Reading an antibody interface on a DUF4031 protein

The target is a small protein containing a DUF4031 domain. Its site combines acidic and hydrophobic side chains from several helices with nearby loops and the start of the chain.

Target sequence: MTVYVDVLMNHGWKLRGHPTKNCHMFTDGDIEELHEMAEAIGMKRSWFQDKRIKHYDLHARRRQKAVELGAVEVSRREAVKIWQTLK

Starting antibody Fv: VH: EVQLQQSGAELVKPGASVKLSCTASGFEHTAATMHWVKQRPEQGLEWIGRIRLRTGETKYDPKFQGKATITADTSSNAAYLQLSSLTSEDTAVYFCAREVFIKIYWGQGTLVTVSS VL: DIVLTQSPASLAVSLGQRATISCRASESLRKFFVDYLHWYQQKPGQPPKLLIYRASNLQSGIPTRFSGSGSRTDFTLTINPVEADDVATYYCQQVVREVRAFGGGTKLEIK

Predicted structure:
């Protein structure tokens, strides 16, 4: 099982008043793996988005840390394919 | 620096139990999975099971259920493998491994010898 | 349970030549576009050392003469050129399931 990160996009996020791109971090397996990655990259559990696609929102620095730990980078098309199987 | 230190060699009698330890340093304990692996003399590697340190959830290879019990203690940064009802088939080196996704750190191994 | 079959069980290779080690899985190790197979090296008296993760990714600190290829059920570890330091036993491991499994190992010797 693995954790995925998609493409950084402008979703209206601001960090210290500056526009900041973010991406989604999600899993195709055990949700505890997603939470473990989130903790390892310094995120709080309360930032978890318990939506149709369960995920965390990452800015660029955290995205890079996730990739360094083995998160798989996916394109928008690849992410959509995975999401379609997660229901 | 990340290091795993395993407890010393054990010489034990058949029918006894033994508890092996694996202590991690240089980590925060809650973002990792601890694995145990068995290697009999001149034989291959056998995966025993793992514990998720964040939740305490365990998973075992079915052939080790009833034989092995994996626990962890976050206050001492340690994971444990208990082996019960020892027989000569349990004579082996036992390795622990700390996994954070593709970052995998191994202990040096602990020899357990079961001898009458 | 997924069974991993390694071949050959042992091989002897001259220094500077290519060594090729096979791992075949009883079931596909692929989920989406990732093949969940690791390759380990183990020298006598030492713990295993991760060489290749997810079939083809070289682990940090591992020489580029190690490479992995294959997909789904058929995987290959290649060592080219073989050096004296490569005398070891090599294991594949599936990590697609929560219950992990190792292959039986391939012992590499220098002839």
């Amino acid at each position: 099982m693995t954790v995925y990160v998609d493409v950084l996009m402008n979703h209206g996020w601001k960090l210290r008043g500056h526009p900041t791109k973010n991406c989604h971090m999600f899993t195709d397996g055990d949700i505890e793996e997603l939470h473990e990655m989130a903790e390892a990259i310094g995120m709080k559990r309360s930032w978890f988005q318990d939506k149709r696609i369960k995920h965390y929102d990452l800015h660029a620095r955290r995205r890079q840390k996730a990739v360094e730990l083995g998160a798989v980078e996916v394109s928008r098309r690849e992410a959509v394919k995975i999401w379609q199987t997660l229901k | 620096e990340v290091q795993l230190q395993q407890s010393g060699a054990e010489l034990v009698k058949p029918g006894a139990s033994v508890k092996l330890s694996c202590t991690a340093s240089g980590f925060e304990h809650t973002a990792a999975t601890m694995h145990w692996v068995k290697q009999r003399p001149e034989q291959g590697l056998e995966w025993i099971g793992r514990i998720r340190l964040r939740t305490g959830e365990t998973k075992y290879d079915p052939k080790f259920q009833g034989k092995a019990t994996i626990t962890a203690d976050t206050s001492s940064n340690a994971a444990y493998l208990q082996l019960s009802s020892l027989t000569s088939e349990d004579t082996a080196v036992y390795f622990c491994a700390r996994e954070v996704f593709i970052k995998i750190y191994w202990g040096q191994g602990t020899l357990v010898t079961v001898s009458s | 349970d997924i069974v991993l079959t390694q071949s050959p069980a042992s091989l002897a290779v001259s220094l500077g030549q290519r060594a090729t080690i096979s791992c075949r899985a009883s079931e596909s190790l692929r989920k989406f576009f990732v093949d969940y197979l690791h390759w380990y090296q183990q020298k006598p008296g030492q713990p295993p050392k991760l060489l290749i993760y997810r079939a083809s990714n070289l682990q940090s600190g591992i020489p580029t003469r190690f490479s992995g290829s294959g997909s789904r059920t058929d995987f290959t570890l290649t060592i080219n050129p073989v050096e004296a330091d490569d005398v070891a036993t090599y294991y594949c491991q599936q990590v697609v399931r929560e219950v992990r499994a190792f292959g039986g190992g391939t012992k590499l010797e220098i002839k």

All structures and binding outcomes here come from computation, and none has been measured. Numbering runs sequentially along each chain. Antibody residues carry VH or VL, and all others belong to the target. Each step is compared with the baseline, the best design so far.

VL Val34 rests on Val72, and VL Val95 grazes Met1. What does VL V34Y + VL V95T do? Computed binding goes down. The new side chains keep the same partners, but VL Arg54 loses its hydrogen bond to Thr2, while VL Tyr36 gains one and leaves Met1. The larger ring may disturb its neighbours.

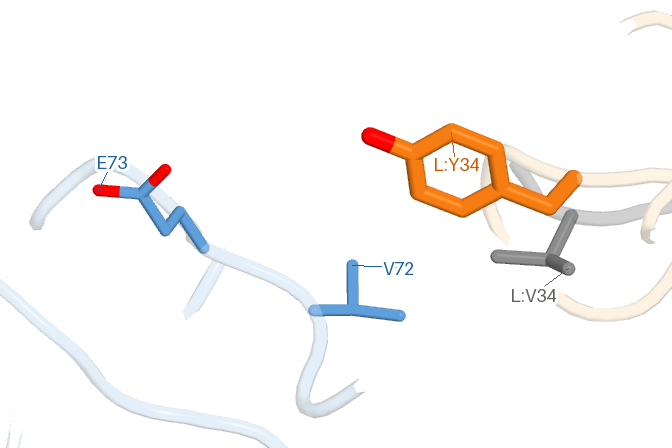
VL V34Y beside Val72 and Glu73, with the old side chain gray, the new one orange and target residues blue. Only one of the repeated predictions is pictured each time, with dashes for its possible hydrogen bonds; the description keeps to bonds found in a majority of the models.

VH Thr30 brushes Glu39, while VL Arg54 hydrogen-bonds to Thr2 and the Gly70 backbone. How does VH T30L + VL R54Y fare? Computed binding holds about level, so the baseline stays. The leucine remains peripheral. The tyrosine keeps the Thr2 bond and packs against Thr2 and Val72, perhaps offsetting the lost backbone bond.

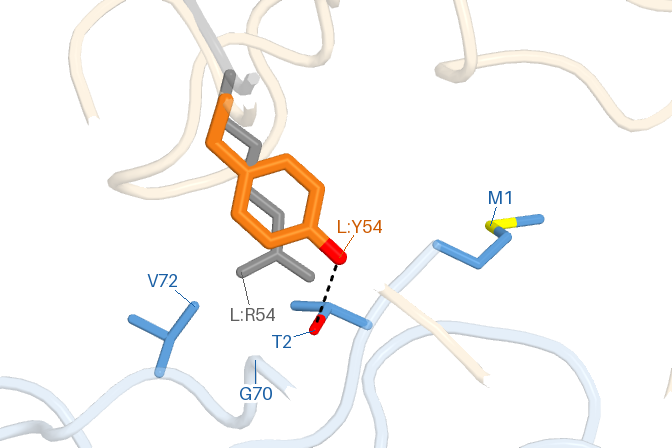
VL R54Y with Met1, Thr2, Gly70 and Val72.

VL Phe32 lies against Asp28, Ile82 and Thr85, and VL Tyr36 against Met1 and Thr2. What follows from VL F32Y + VL Y36K? Predicted binding is much the same, and neither replacement is kept. The new hydroxyl bonds to Thr85, and the lysine bonds to Thr2 and pairs with Asp28. Losses elsewhere, including the salt bridge from VH Arg52 to Glu33, may cancel these gains.

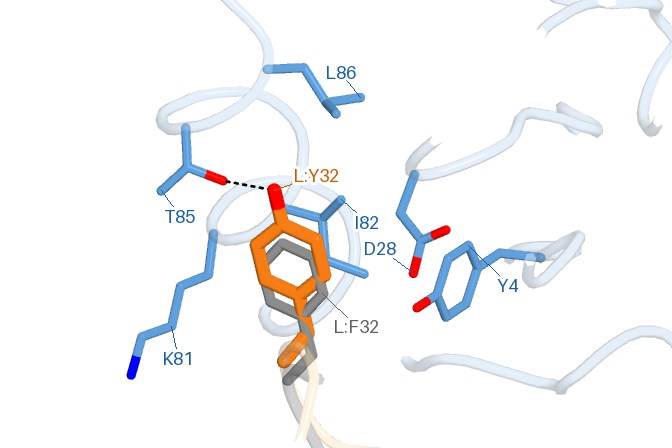
VL F32Y among Asp28, Ile82 and Thr85.

VL Lys31 holds Asp28 through packing, a salt bridge and a backbone hydrogen bond. What if it changes along with VL Tyr36, the neighbour of Met1 and Thr2, in VL K31Y + VL Y36L? This design is expected to be a weaker binder. The tyrosine only packs on Asp28, the leucine hardly reaches Met1, and VL Arg54 releases Thr2. Fewer polar bonds probably explain the drop.

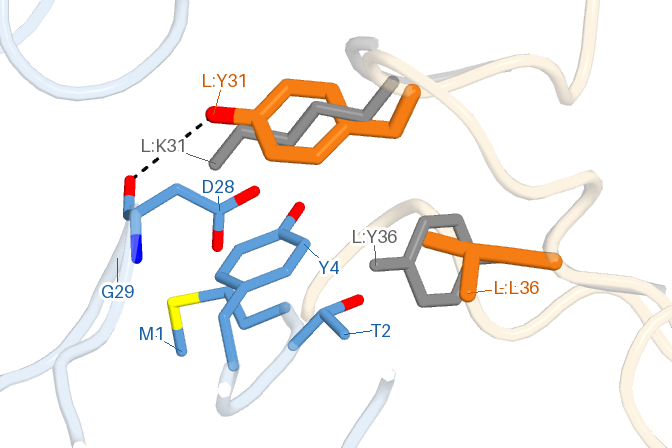
VL K31Y + VL Y36L near Met1, Thr2 and Asp28.

VH Arg54 bridges Glu32 and Glu39 but sits near the like-charged Arg45, and VL Glu98 is similarly close to Asp30. Where does VH R54W + VL E98N lead? Computed binding barely moves, leaving the baseline in place. The tryptophan packs on His35 and Glu36, and the asparagine skims Glu33. New packing and relief from repulsion plausibly balance the lost salt bridges.

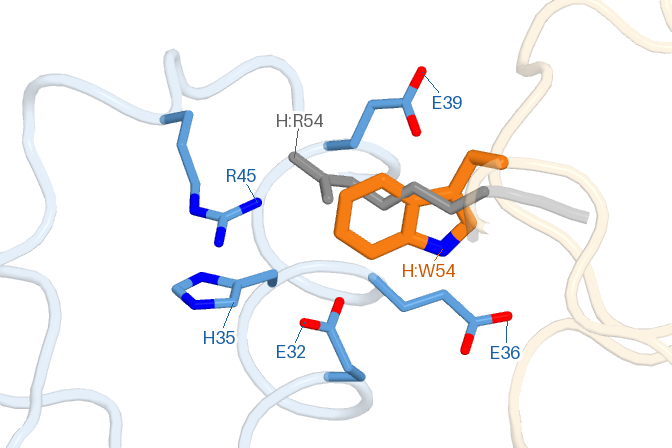
VH R54W with Glu32, His35, Glu36, Glu39 and Arg45.

VL F32Y + VL R54M alters the ring on Asp28, Ile82 and Thr85 and the arginine bonded to Thr2 and Gly70. What happens? Computed binding goes down. The tyrosine again bonds to Thr85, but the methionine finds no stable partner. Since the same tyrosine appeared earlier without a net loss, the missing arginine is the likelier cause.

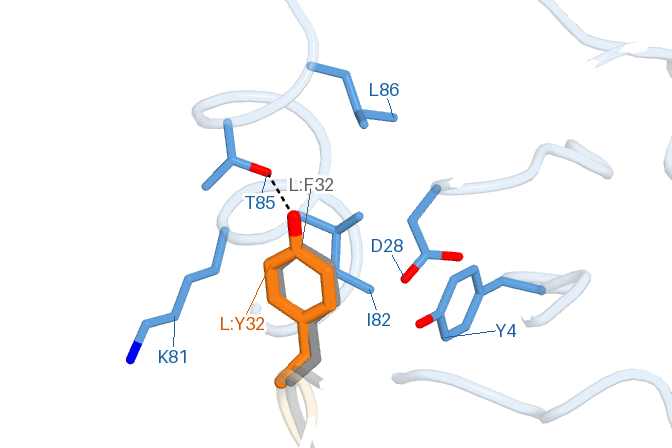
VL F32Y with Asp28, Lys81, Ile82 and Thr85.

VH Thr55 touches Glu32, and VL Lys31 grips Asp28. How does VH T55S + VL K31R compare? It is expected to be a stronger binder and becomes the baseline. The serine loses steady contact, while the arginine keeps every kind of interaction the lysine made. VH Phe101 shifts from Val3 toward Ala40 and Leu69. Arginine's broad charged tip may suit Asp28, but the contacts do not single out a cause.

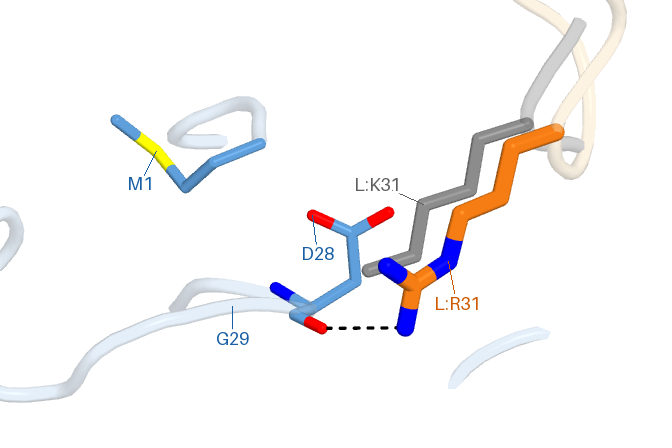
VL K31R beside Met1, Asp28 and Gly29.

In this baseline, VH Ala31 touches Glu36 and VL Val99 has no steady partner. What comes of VH A31F + VL V99P? Computed binding goes up, and both replacements are carried forward. The phenylalanine spans Glu36 and Glu39, probably covering more of their helix. The proline stays off the target but could stiffen its own loop, so either may contribute.

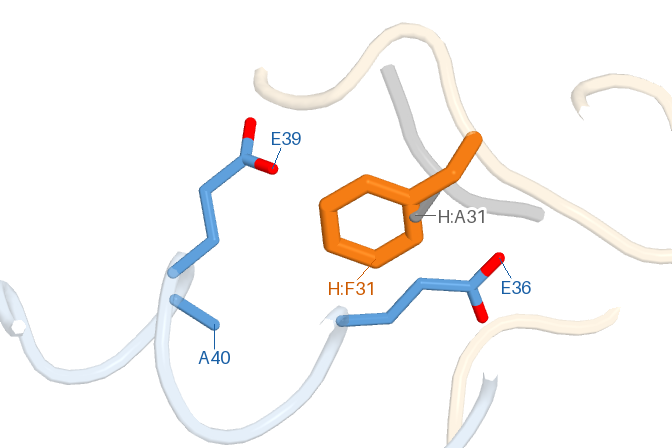
VH A31F against Glu36, Glu39 and Ala40.

VH Arg52 forms salt bridges with Asp30 and Glu33, while VL Tyr36 now packs on Met1 and bonds to Thr2. What is the effect of VH R52Q + VL Y36D? The prediction is a weaker binder. The glutamine only brushes Asp30, and the aspartate only brushes Thr2. Removing positive charge and adding negative charge likely suits this acidic surface poorly.

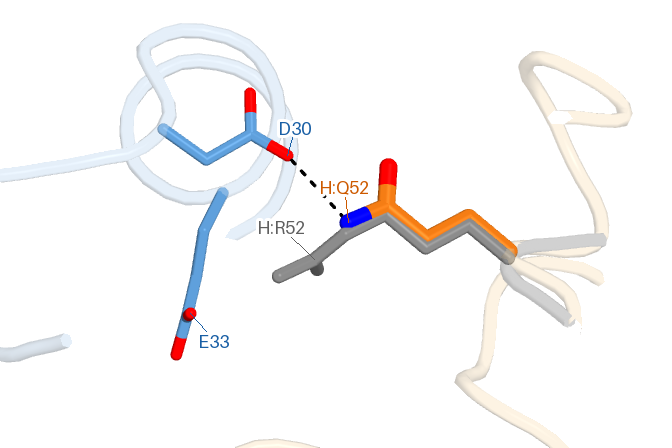
VH R52Q facing Asp30 and Glu33.

VH His29 sits on Ala40, and VH Arg54 now pairs with Glu39 alone. How does VH H29D + VH R54Y turn out? Computed binding falls. The aspartate makes no lasting contact, the tyrosine packs on Glu32, and VH Phe31 loses Glu39. The pair seems to loosen the hold on this end of the helix.

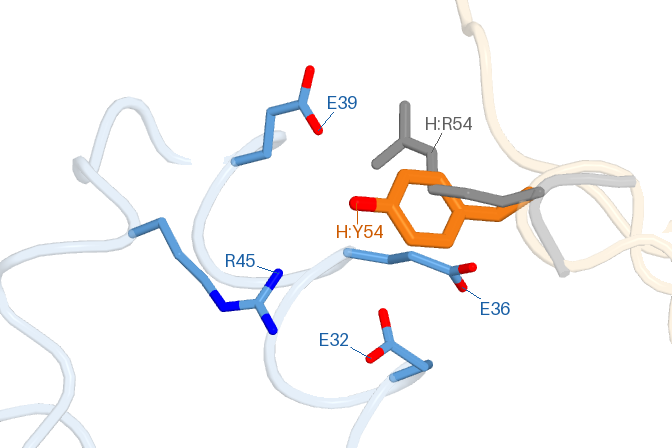
VH R54Y with Glu32, Glu36, Glu39 and Arg45.

VH Ile102 covers Leu69 and Gly70, and VL Arg31 clasps Asp28. What does VH I102T + VL R31N bring? Computed binding is essentially unchanged, and so is the baseline. The threonine scarcely meets its partners, while the asparagine hydrogen-bonds to Asp28. That bond may stand in for the salt bridge, though the contacts do not explain why the lost packing costs so little.

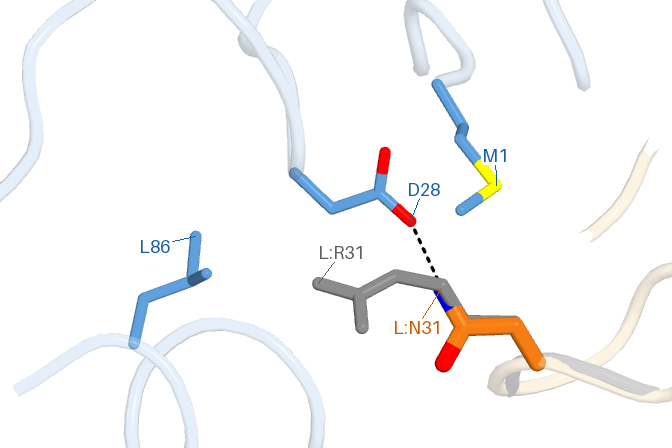
VL R31N near Met1, Asp28 and Leu86.

VH Phe31 lies across Glu36 and Glu39, and VL Phe33 across Glu78, Lys81 and Ile82. What about VH F31N + VL F33R? Computed binding drops sharply. The asparagine retains only Glu36. The arginine pairs with Glu78, touches Val74 and bonds to the Glu73 backbone, but leaves Lys81 and Ile82. These polar gains apparently cannot replace the packing of two rings.

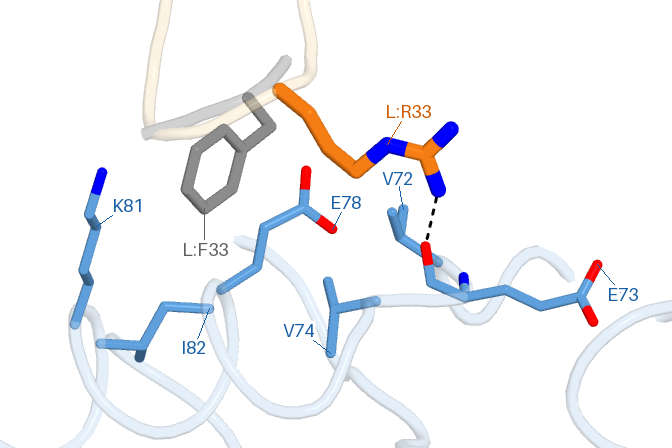
VL F33R among Glu73, Val74, Glu78, Lys81 and Ile82.

VL F33H + VL R54E changes that same ring on Glu78, Lys81 and Ile82, along with the arginine bonded to the Gly70 backbone. What results? A far weaker binder is expected. The histidine turns to Glu73, abandoning the helix, and the glutamate, which cannot donate a hydrogen bond, only grazes Met1. VL Arg31 also loosens on Asp28, suggesting a wider disturbance.

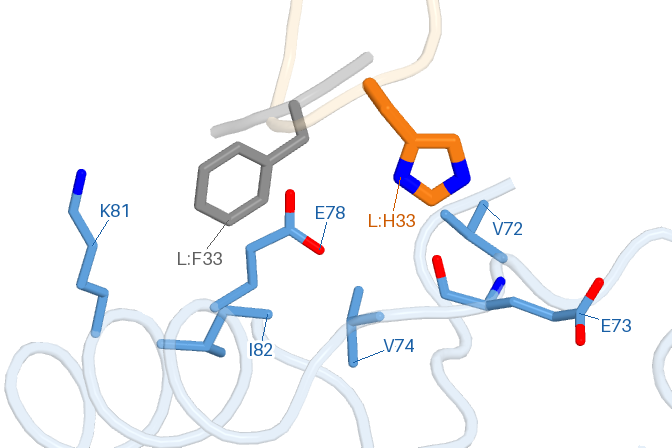
VL F33H with Glu73, Glu78, Lys81 and Ile82.

VH Arg54 pairs with Glu39, and VL Tyr36 engages Met1 and Thr2. How does the design respond to VH R54F + VL Y36S? Computed binding goes down. The phenylalanine just skims Glu36, and the serine appears too short to reach the target. Both positions lose a polar interaction with little packing in return, which probably accounts for the decline.

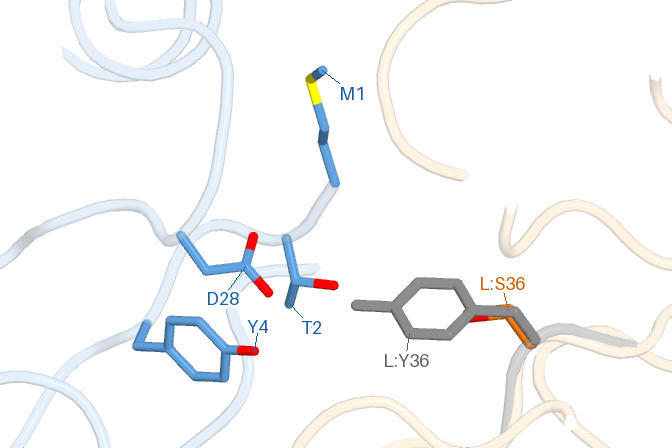
VL Y36S near Met1, Thr2, Tyr4 and Asp28.

VH Phe31 packs on Glu36 and Glu39, and VL Phe32 on Asp28, Ile82 and Thr85. What does VH F31R + VL F32W yield? Predicted binding falls steeply. The arginine touches Glu36 without forming a salt bridge, and VH His29 loses Ala40. The tryptophan keeps Ile82 and Thr85, adds Lys81 and bonds to Asp28. Lost VH packing may be responsible, though the bulkier ring cannot be ruled out.

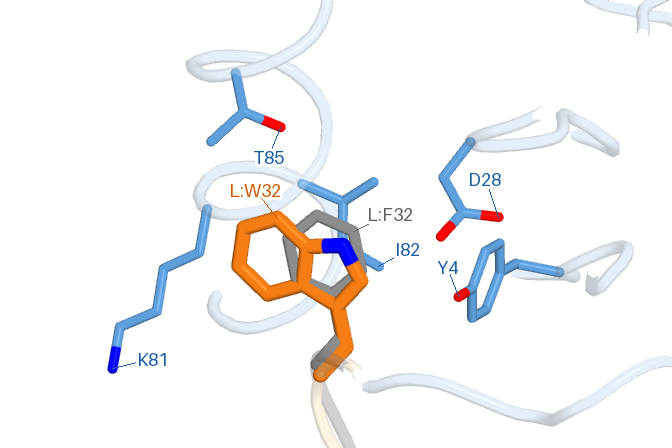
VL F32W among Asp28, Lys81, Ile82 and Thr85.

VH Phe101 nestles among Glu36, Met37, Ala40 and Leu69, beside VH Ile102 on Leu69 and Gly70. What follows VH F101Y + VH I102V? This is expected to be a much weaker binder. The tyrosine bonds to the backbone of Glu33 and Met37 but gives up Glu36 and Ala40, and the valine loses Leu69. Threonine was tolerated at VH 102, so the likelier problem is a hydroxyl forced into a largely hydrophobic pocket.

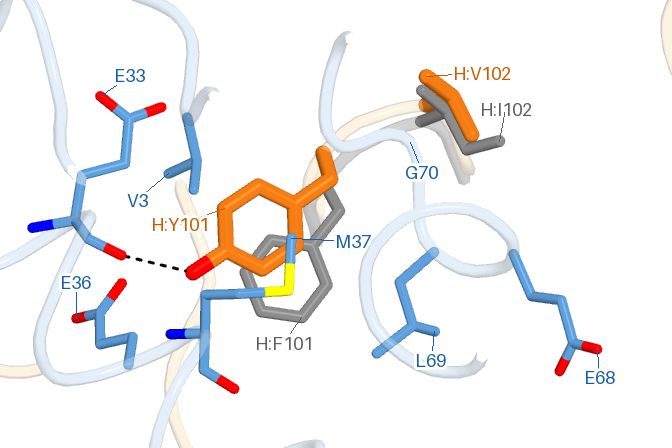
VH F101Y + VH I102V with Glu33, Glu36, Met37, Leu69 and Gly70.

VH Arg52 bridges Asp30 and Glu33, and VL Arg54 bonds to the Gly70 backbone. How does VH R52T + VL R54M perform? Computed binding goes down by a wide margin. Neither new side chain holds on to the target, and a fresh salt bridge from VH Arg54 to Glu36 evidently does not compensate. Both arginines probably supply useful reach and polar bonding.

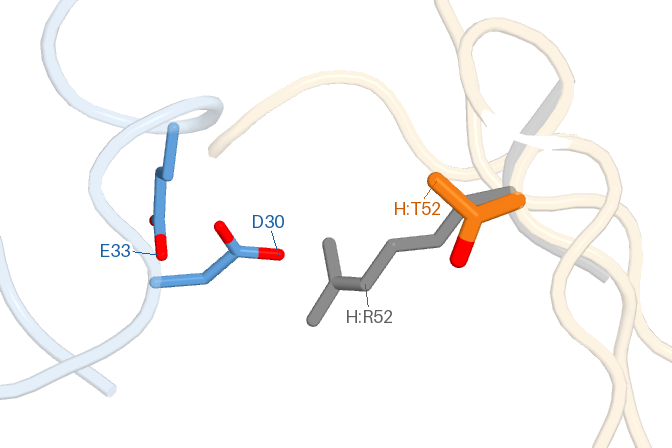
VH R52T opposite Asp30 and Glu33.

The best design therefore carries VH A31F + VH T55S + VL K31R + VL V99P. It is expected to be a far stronger binder than the start, and its interface is predicted with confidence.

Its sequence: VH: EVQLQQSGAELVKPGASVKLSCTASGFEHTFATMHWVKQRPEQGLEWIGRIRLRSGETKYDPKFQGKATITADTSSNAAYLQLSSLTSEDTAVYFCAREVFIKIYWGQGTLVTVSS VL: DIVLTQSPASLAVSLGQRATISCRASESLRRFFVDYLHWYQQKPGQPPKLLIYRASNLQSGIPTRFSGSGSRTDFTLTINPVEADDVATYYCQQVVREPRAFGGGTKLEIK

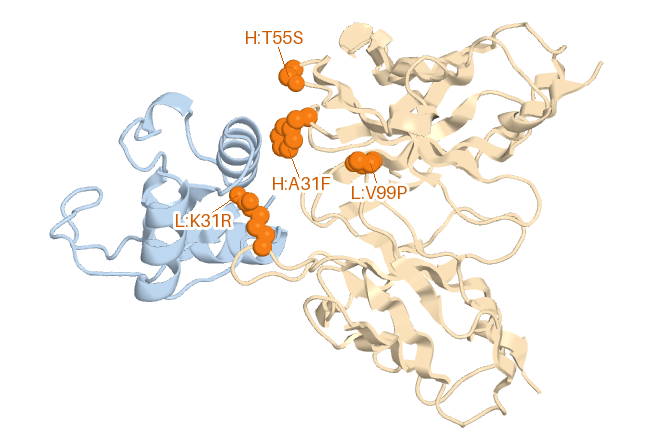
The whole final complex, with the target pale blue, the binder pale orange and side chains that differ from the start as orange spheres.

The predictions favor phenylalanine packing combined with long polar side chains, although paired replacements leave individual contributions uncertain. Phenylalanine suits VH 101 against Met37, Ala40 and Leu69, VH 31 across Glu36 and Glu39, and VL 32 and VL 33 around Ile82. Arginine suits VH 52 at Asp30 and Glu33, VH 54 at Glu39, and VL 31 at Asp28, where asparagine also seems tolerated. VL 36 and VL 54 appear to need long hydrogen-bond donors that reach Thr2 or the Gly70 backbone.

The predictions argue against shortening those donors, adding acidic residues near this acidic site, and trading a well-packed phenylalanine for a polar group at the cost of its packing, even when a new hydrogen bond or salt bridge forms.